Engineer: The target is the CHASE3 domain-containing protein from Cytobacillus praedii, with this sequence: MTGTPVCWTKMFKSFLSFKDFKEDLMIESDGIRGYLLSGDSIYLTDYDMARKRLHQRIEELMKTTVDNDAKQIVTELRNLHTNFEDISDSAIKFKITNNEAS

The starting antibody Fv, numbered sequentially along each chain, is: VH: EVQLLESGGGLVQPGGSLRLSCAASGFTISPYGMSWVRQAPGKGLELVSDIRSKPLGYATYYSDSVKDRFTISRDDSKNTLYLQMNSLRAEDTAVYYCTVKESGYFAYWGQGTLVTVSS VL: DIQLTQSPSSLSASVGDRVTITCRASQSVSVSSVHFLHWYQQKPGKAPKLLIYRADSLQSGVPSRFSGSGSGTDFTLTISSLQPEDFATYYCQHDLSYPYTFGGGTKVEIK

Here is the predicted structure of the unmutated complex.
């Protein structure tokens, strides 16, 4: 009935990290959307700061997550975020350059 | 441990062909863009070709110096990147590095494979 | 094409020195606070290694003596206290638009 103290501690750290991850993902997504819709550079500041925090949080989750199923979930979140960043950066580059060199 | 291992380099005459392979281990390439970057002896770095991930349509880029002669491809089920090099020229002589991109920067690099094009 | 000009092309320094390397782009590689400029280290006979991405973000596993700054067309890589293992060639690279290009490199040598 009682779990080990180490198991409970790592579960709580993982839960807190997922909550912070979700918050930063929402800020990042809202920032890029706001920039693409309005052209207002303040949204890019929000995007970039949240993106930097997400990179750090993903690294923290990869280091602190010991359960294999949870590690797989963290890996999937990292993969989705990698694709999201690539798409977001491409949209920013397209918006300001309007011509990619060929 | 994250590792990229290139193979397929060697000595070839002008006009010849080579196929480079890059086997990835310790991670899955599928979510990442992949690239070939080359370095001629004693020279700087040049992007040769990019291929995007599946969600980005496997879109490709080729530098003007290799366009229509080189073909980049990937097989995510084998965790492997390829470069088919045709109509090789002396100026293609270089160490060819396999790289993993995070967005548009080259986060991880293999140790490279030497391609020498010499008559 | 966006050209990246590094300076100096080479420098000599002693262990413990503060080293500063600059990279100038022929046009801005920044969109507001988003900087499409990155730094790599290459030791002789080895592959390049990413140090700094997006101008100022330290790659995982890179010592904190490395830092980056700058915006627009002017960027700086700083090594706060040079160590024996830091003698290498350093490259900047942009990804604002294709072709993604590299600077010509800065060779850091032992004095």
């Amino acid at each position: 009935m009682t779990g080990t103290p180490v198991c409970w501690t790592k579960m709580f750290k993982s839960f807190l990290s997922f909550k912070d991850f979700k918050e930063d993902l929402m800020i990042e997504s809202d920032g890029i959307r706001g920039y693409l819709l309005s052209g207002d550079s303040i949204y890019l500041t929000d995007y970039d700061m949240a993106r930097k925090r997400l990179h750090q949080r993903i690294e923290e989750l990869m280091k602190t997550t010991v359960d294999n199923d949870a590690k797989q979930i963290v890996t999937e979140l990292r993969n989705l975020h990698t694709n999201f960043e690539d798409i977001s950066d491409s949209a920013i580059k397209f918006k300001i350059t309007n011509n990619e060199a060929s | 441990e994250v590792q990229l291992l290139e193979s397929g380099g060697g000595l070839v005459q002008p006009g010849g062909s080579l196929r480079l392979s890059c086997a990835a281990s310790g991670f899955t390439i599928s979510p990442y863009g992949m690239s070939w970057v080359r370095q001629a002896p004693g020279k700087g770095l040049e992007l040769v070709s990019d291929i995007r991930s599946k969600p980005l349509g496997y879109a490709t880029y080729y530098s003007d110096s290799v366009k229509d002669r080189f073909t980049i491809s990937r097989d995510d089920s084998k965790n492997t990147l390829y470069l088919q090099m045709n109509s090789l020229r002396a100026e293609d002589t270089a160490v060819y590095y396999c790289t993993v991109k995070e967005s548009g920067y080259f986060a991880y690099w293999g140790q490279g494979t030497l391609v020498t094009v010499s008559s | 094409d966006i050209q990246l000009t590094q300076s100096p092309s080479s420098l000599s320094a002693s262990v413990g020195d503060r080293v500063t390397i600059t990279c100038r782009a022929s046009q801005s590689v920044s969109v507001s606070s988003v900087h499409f400029l990155h730094w790599y280290q290459q030791k002789p006979g080895k592959a390049p290694k990413l140090l700094i991405y997006r101008a100022d973000s330290l790659q995982s596993g890179v010592p904190s003596r490395f830092s980056g700054s700058g915006s627009g067309t002017d960027f700086t890589l700083t090594i706060s206290s040079l160590q024996p293992e830091d003698f290498a060639t350093y490259y900047c690279q942009h990804d604002l638009s294709y072709p993604y290009t590299f600077g010509g490199g800065t060779k850091v040598e032992i004095k």

Analyst: Every structure and outcome here is a computer prediction, with no binding measurements behind it.

Engineer: What does heavy-chain G104Y do?

Analyst: It comes out far behind the starting design in the prediction. The CDR-H3 glycine only grazes target K93, and with tyrosine the complex cannot be placed reliably. A rigid ring may be hard to fit here, though there are no new contacts to confirm that. The starting design remains the template.

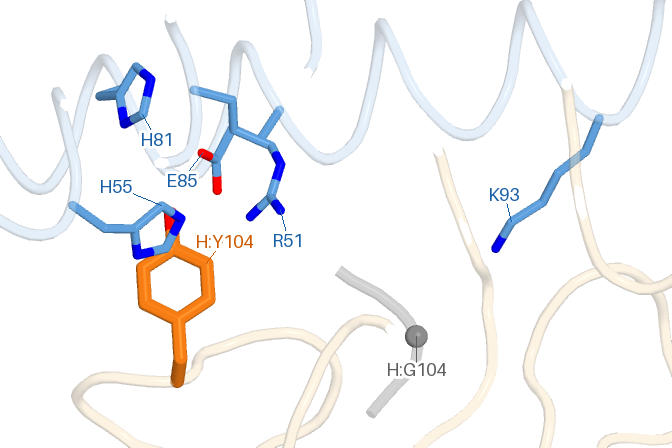
Heavy-chain G104Y is laid onto the earlier pose, with the old residue gray, the new one orange, and target R51, H55, H81, E85 and K93 blue. Dashes in these pictures mark polar contacts in a single prediction; the description keeps to bonds found in a majority of the models.

Engineer: And heavy-chain E102L, in the same loop?

Analyst: Predicted binding is essentially unchanged. The glutamate has no consistent partner on the target, and leucine only brushes target T82, which seems too little to matter. The template stays as it is.

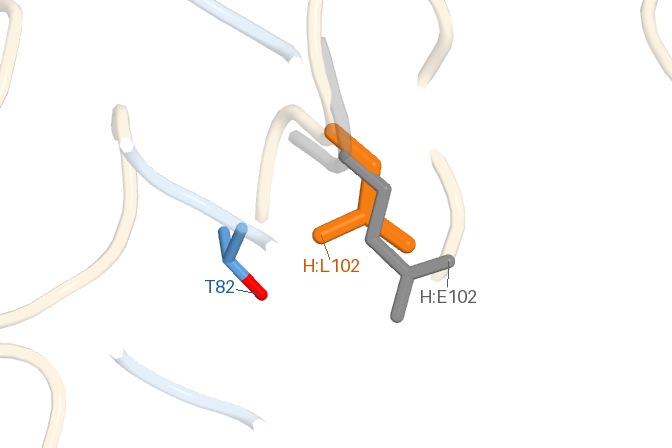
Heavy-chain E102L is shown with target T82.

Engineer: What about heavy-chain L56F?

Analyst: It is predicted to be tolerated, without a gain, so it is not kept. This CDR-H2 leucine rests against target D86 and I87, and phenylalanine does the same. The larger hydrophobic side chain finds no additional partner.

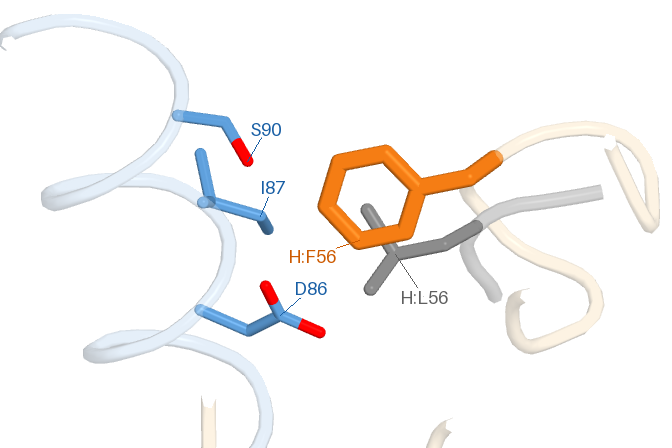
Heavy-chain L56F is shown with target D86, I87 and S90.

Engineer: How do heavy-chain K101S and E102L fare together?

Analyst: They come out ahead in the prediction, and this design becomes the template. Neither original residue holds a steady contact. Now the serine grazes target D86, the leucine lies against target T82 and D86, and the pose shifts. Heavy-chain S103 gains hydrogen bonds to target D86 and K93, and light-chain Y53 gains one to target H55. In exchange, heavy-chain P31, Y32 and R52 let go of target N79, T82 and S90, respectively.

Replacing two charged residues may let CDR-H3 settle closer to the helix. The leucine is not enough alone and the serine has no separate test, so the credit goes to the pair.

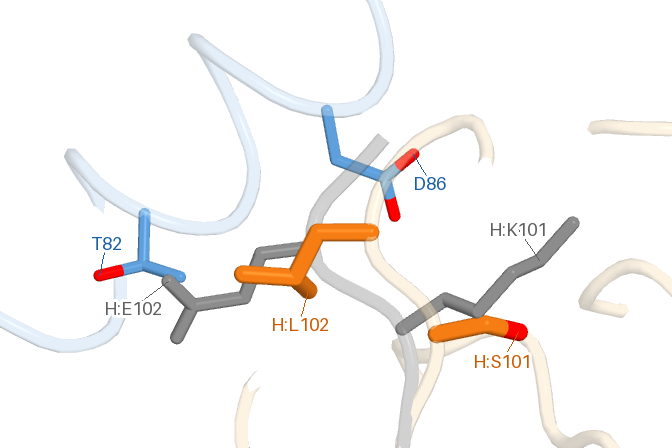
Heavy-chain K101S and E102L are shown with target T82 and D86, the old binder laid onto the new pose.

Engineer: On that template, what happens with light-chain F36P and S60A?

Analyst: The predicted effect is strongly negative, so both are dropped. In the template, the CDR-L1 phenylalanine covers target D89, I92 and K93, while the CDR-L2 serine hydrogen-bonds to target E59 and R78. No dependable pose emerges for the mutant. Proline removes the ring and constrains the backbone, and alanine removes the hydroxyl, so either could be responsible.

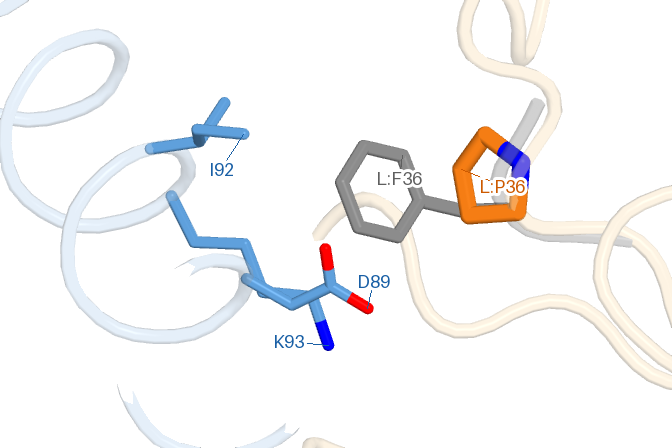
Light-chain F36P is shown with target D89, I92 and K93.

Engineer: Take heavy-chain S103R with light-chain L58V.

Analyst: That pair is predicted to be very damaging. The serine sits against target D89, with a backbone hydrogen bond to target D86 and another hydrogen bond to target K93. The CDR-L2 leucine bonds to target H55 through the backbone. After the mutations, the binding position is uncertain. Arginine might crowd the site, or the branched valine might disturb its loop; this design cannot separate them.

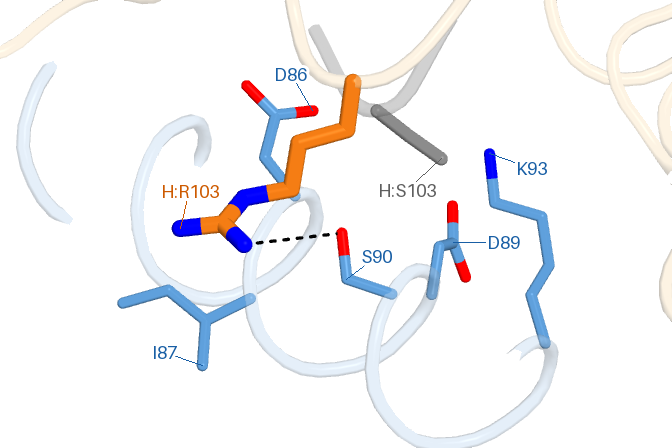
Heavy-chain S103R is shown with target D86, I87, D89, S90 and K93.

Engineer: What about light-chain F36H with S57A?

Analyst: Predicted binding is sharply reduced. Histidine puts a smaller, more polar ring where phenylalanine meets target D89, I92 and K93, and alanine cannot make the serine's side-chain hydrogen bond to target R51. Both are plausible costs, but no convincing complex forms to show which matters more.

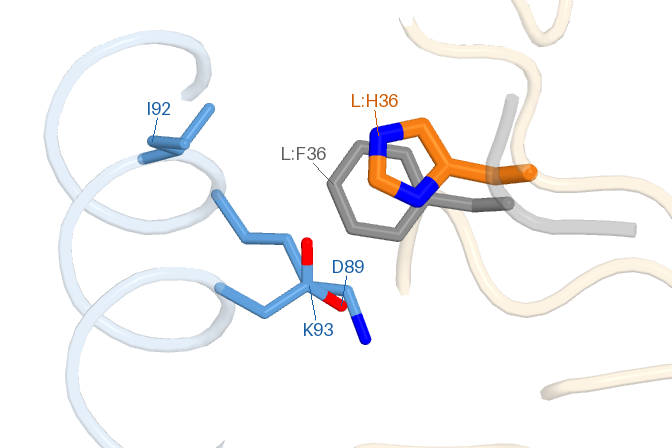
Light-chain F36H is shown with target D89, I92 and K93.

Engineer: And light-chain S33G?

Analyst: It comes out behind in the prediction. This CDR-L1 serine lightly touches target L44, T45 and D48, and glycine keeps only the touch on D48. Further away, light-chain Y53 loses target E85, and light-chain R54 stops packing against target Y47. Glycine may loosen a loop that helps position the rest of the light chain.

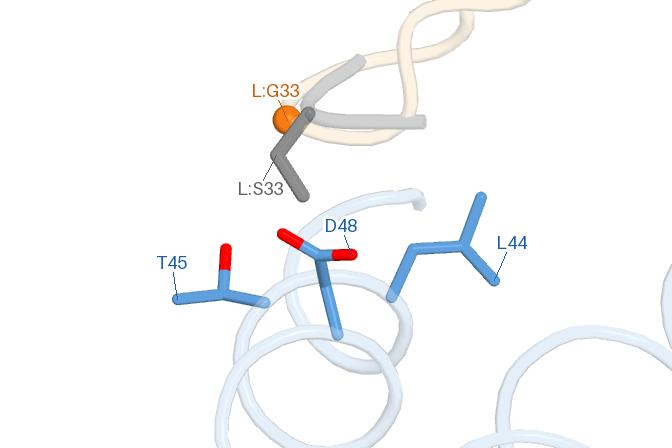
Light-chain S33G is shown with target L44, T45 and D48.

Engineer: What does light-chain V34G do, one residue along?

Analyst: Its predicted effect is heavily negative. Valine nestles among target L44, Y47, D48 and I92, whereas glycine just reaches D48. Light-chain V31 also loses target I92, and light-chain F36 loses target D89. Some heavy-chain contacts return, but apparently they cannot make up for leaving this largely hydrophobic patch uncovered.

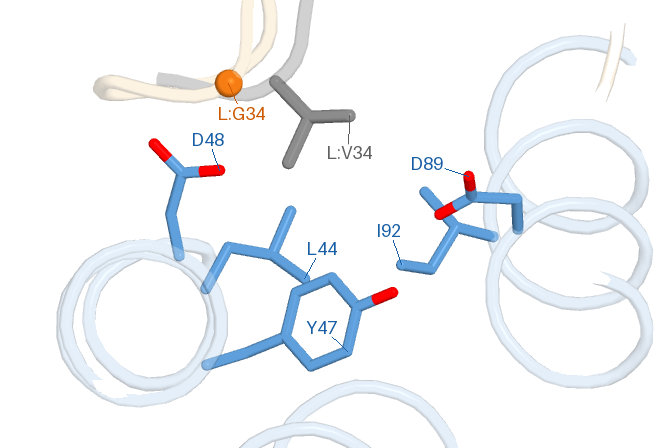
Light-chain V34G is shown with target L44, Y47, D48, D89 and I92.

Engineer: How about heavy-chain L102Y with light-chain V34K?

Analyst: Predicted binding is reduced. The tyrosine keeps leucine's contact with target T82 but not with D86. The lysine hydrogen-bonds to target Y47 and forms a salt bridge with target D89, but it gives up valine's packing on target L44, D48 and I92 and brings its positive charge near target R51. Trading hydrophobic cover for charge may be a poor exchange here, although the tyrosine could share the blame.

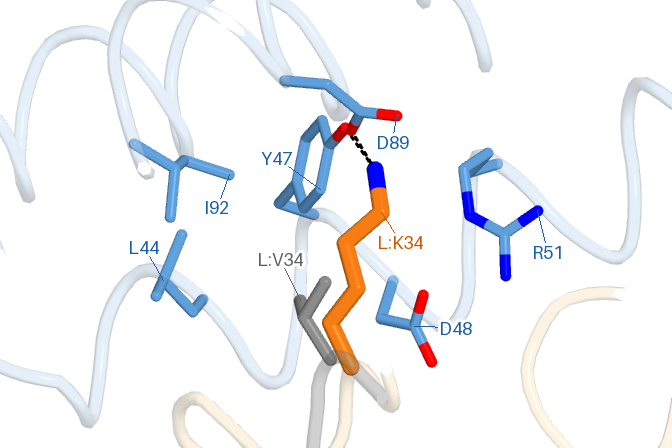
Light-chain V34K is shown with target L44, Y47, D48, R51, D89 and I92.

Engineer: What happens with light-chain R54A?

Analyst: The prediction comes out about level, and the template keeps its arginine. That CDR-L2 residue forms salt bridges with target D48 and D89, hydrogen-bonds to target Y47 and lies against target R51. Alanine has only a backbone hydrogen bond to target K52, while several heavy-chain contacts rearrange. Repulsion from target R51 and the cost of shedding water may offset the arginine's salt bridges, but the contacts alone do not explain the tie.

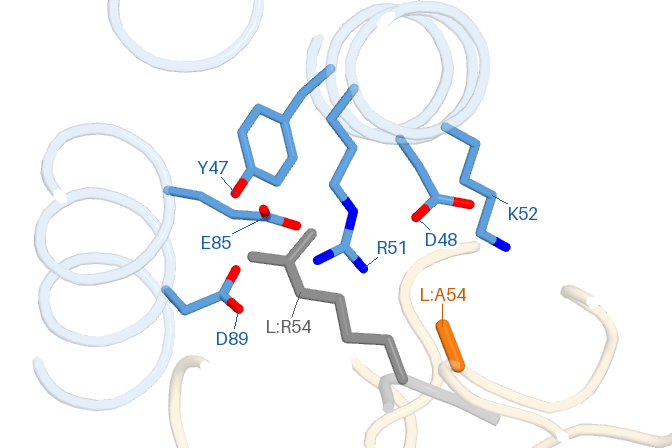
Light-chain R54A is shown with target Y47, D48, R51, K52, E85 and D89.

Engineer: And light-chain Y53G, in the framework?

Analyst: It is predicted to be damaging. The tyrosine both packs against and hydrogen-bonds to target H55 and E85, while glycine makes no lasting contact. Neighboring light-chain R54 also loses its packing on target Y47 and its salt bridge to target D48. A ring carrying a hydroxyl seems well suited to spanning these two polar residues.

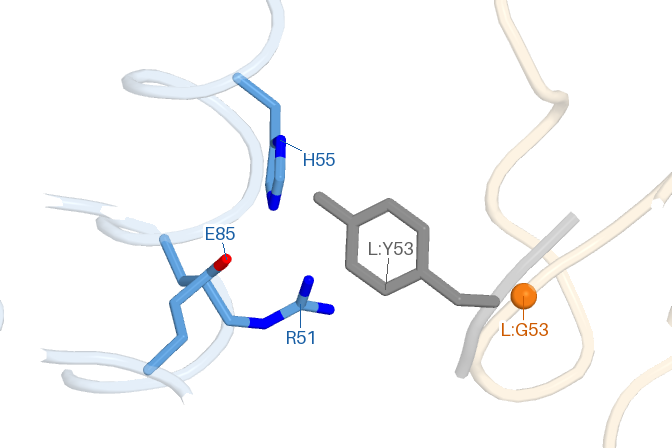
Light-chain Y53G is shown with target R51, H55 and E85.

Engineer: What do light-chain D56S and Y100H do together?

Analyst: The design falls behind in the prediction. The CDR-L2 aspartate forms a salt bridge with target K52, which serine only skims. In CDR-L3, the tyrosine's faint contact with target K93 disappears with histidine. Light-chain Y53 also loses target E85. The missing charge pair is a reasonable suspect, but neither mutation is isolated.

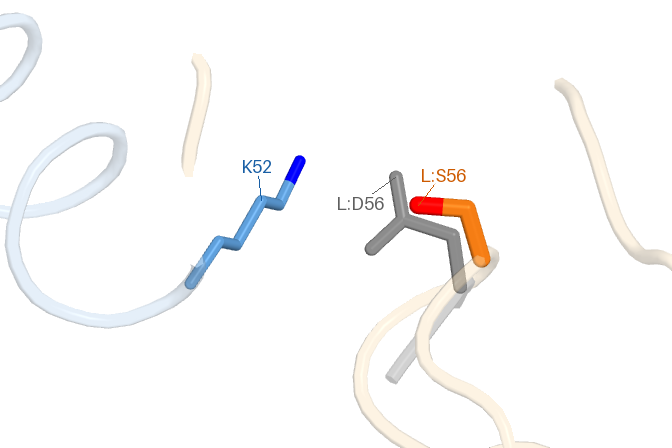
Light-chain D56S is shown with target K52.

Engineer: Suppose light-chain D56S is paired with heavy-chain L102E.

Analyst: The predicted effect is negative again. The salt bridge to target K52 goes, and glutamate merely grazes target T82 where leucine lies against T82 and D86. Heavy-chain S103 loses its backbone bond to target D86 too. An acid may be unwelcome beside that aspartate. Both designs lacking the light-chain aspartate fall behind, but each carries a second mutation, so its role remains an inference.

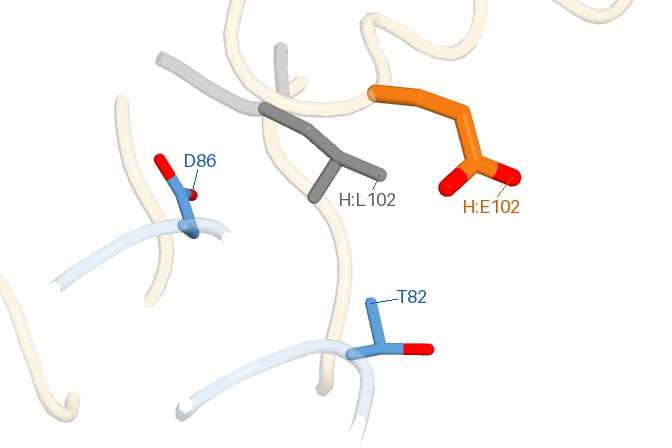
Heavy-chain L102E is shown with target T82 and D86.

Engineer: What about light-chain S57T?

Analyst: Predicted binding is improved, and this design becomes the template. Threonine preserves the CDR-L2 serine's hydrogen bond to target R51 and adds packing against target H55. The extra methyl group probably supplies that contact while the hydroxyl continues its old job.

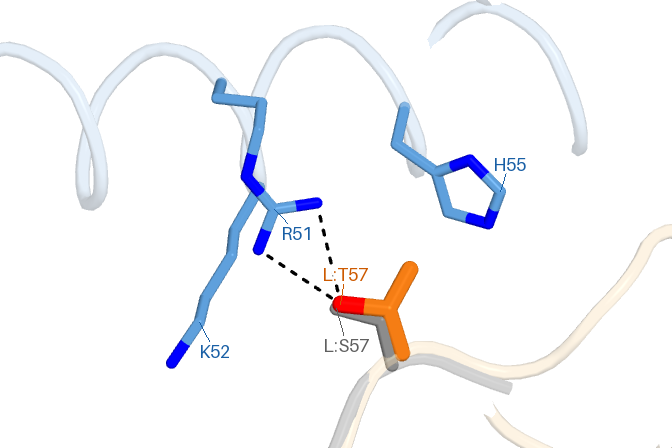
Light-chain S57T is shown with target R51, K52 and H55.

Engineer: From there, what does heavy-chain G104M do?

Analyst: It is predicted to be tolerated, with no benefit, so glycine stays. Both residues make only glancing contact with target K93. Size alone therefore seems not to explain the tyrosine result here. Flexible methionine may bend away where a ring cannot, though the two mutations sit on different templates.

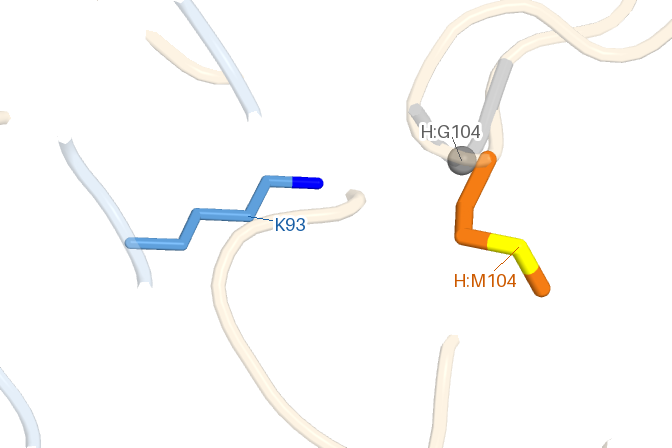
Heavy-chain G104M is shown with target K93.

Engineer: And heavy-chain S103A?

Analyst: Predicted binding is about the same, and the template is unchanged. Alanine keeps the backbone hydrogen bond to target D86 but loses serine's packing on target D89 and its hydrogen bond to target K93. That suggests the hydroxyl is dispensable.

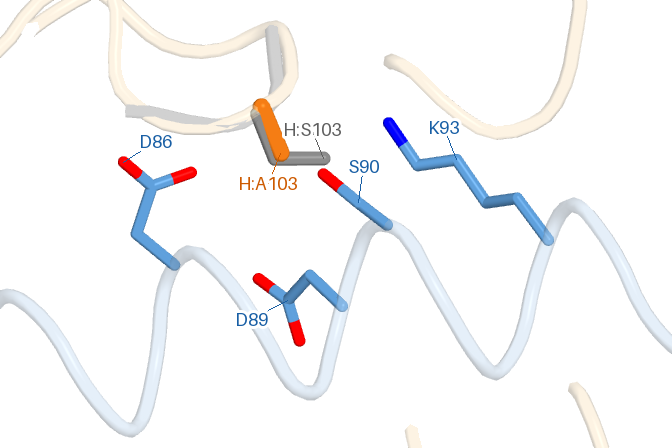
Heavy-chain S103A is shown with target D86, D89, S90 and K93.

Engineer: How does heavy-chain S103V fare with light-chain F36Y?

Analyst: The pair lands far behind in the prediction. Valine keeps the backbone bond to target D86 and presses against target D86, D89, S90 and K93, without serine's hydrogen bond to K93. Tyrosine keeps phenylalanine's contacts with target D89 and K93 but loses I92. Light-chain V31 also comes away from target L44 and I92, and light-chain V34 from target D48. Added bulk at either position may push CDR-L1 off its patch.

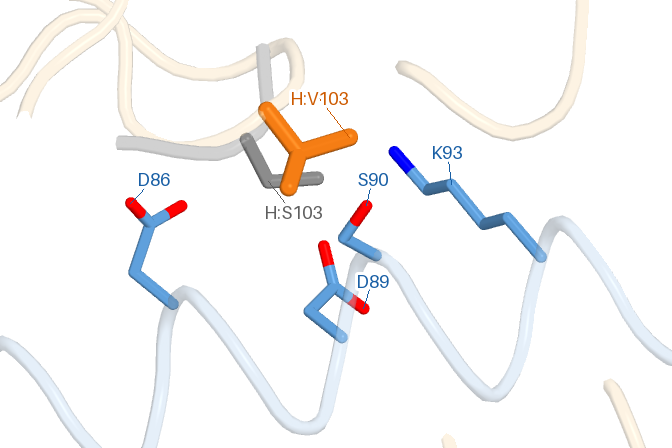
Heavy-chain S103V is shown with target D86, D89, S90 and K93.

Engineer: Which design is best overall?

Analyst: The one carrying heavy-chain K101S and E102L with light-chain S57T. It comes out far ahead of the start in the prediction, with a confidently modelled interface. Its sequence is: VH: EVQLLESGGGLVQPGGSLRLSCAASGFTISPYGMSWVRQAPGKGLELVSDIRSKPLGYATYYSDSVKDRFTISRDDSKNTLYLQMNSLRAEDTAVYYCTVSLSGYFAYWGQGTLVTVSS VL: DIQLTQSPSSLSASVGDRVTITCRASQSVSVSSVHFLHWYQQKPGKAPKLLIYRADTLQSGVPSRFSGSGSGTDFTLTISSLQPEDFATYYCQHDLSYPYTFGGGTKVEIK

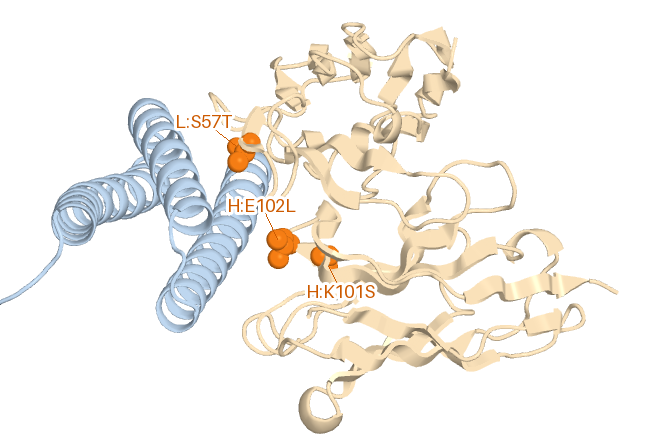
The final complex is shown with the target pale blue, the binder pale orange and the side chains that differ from the start as orange spheres.

Engineer: So what does this target want from a binder?

Analyst: The predictions favor a light chain that covers its helical surface closely. In CDR-L1, that means compact hydrophobic side chains at V31 and V34 around target L44 and I92, with S33 retained beside them. Light-chain F36 is worth keeping, although its replacements all come with second mutations.

Around target H55, they favor light-chain Y53, which also reaches target E85, and light-chain T57, which combines packing with a hydrogen bond to target R51. An acid at light-chain 56 facing target K52 appears useful, with less certainty.

In the heavy chain, they favor the uncharged S101 and L102 pair near target T82 and D86, followed by a small residue, serine or alanine, at 103.

The changes to avoid are glycine at light-chain 33, 34 or 53, tyrosine at heavy-chain 104 and, tentatively, bulk at heavy-chain 103 or charge at light-chain 34. Contacts alone can mislead: light-chain R54 looks central, yet alanine there leaves predicted binding about unchanged.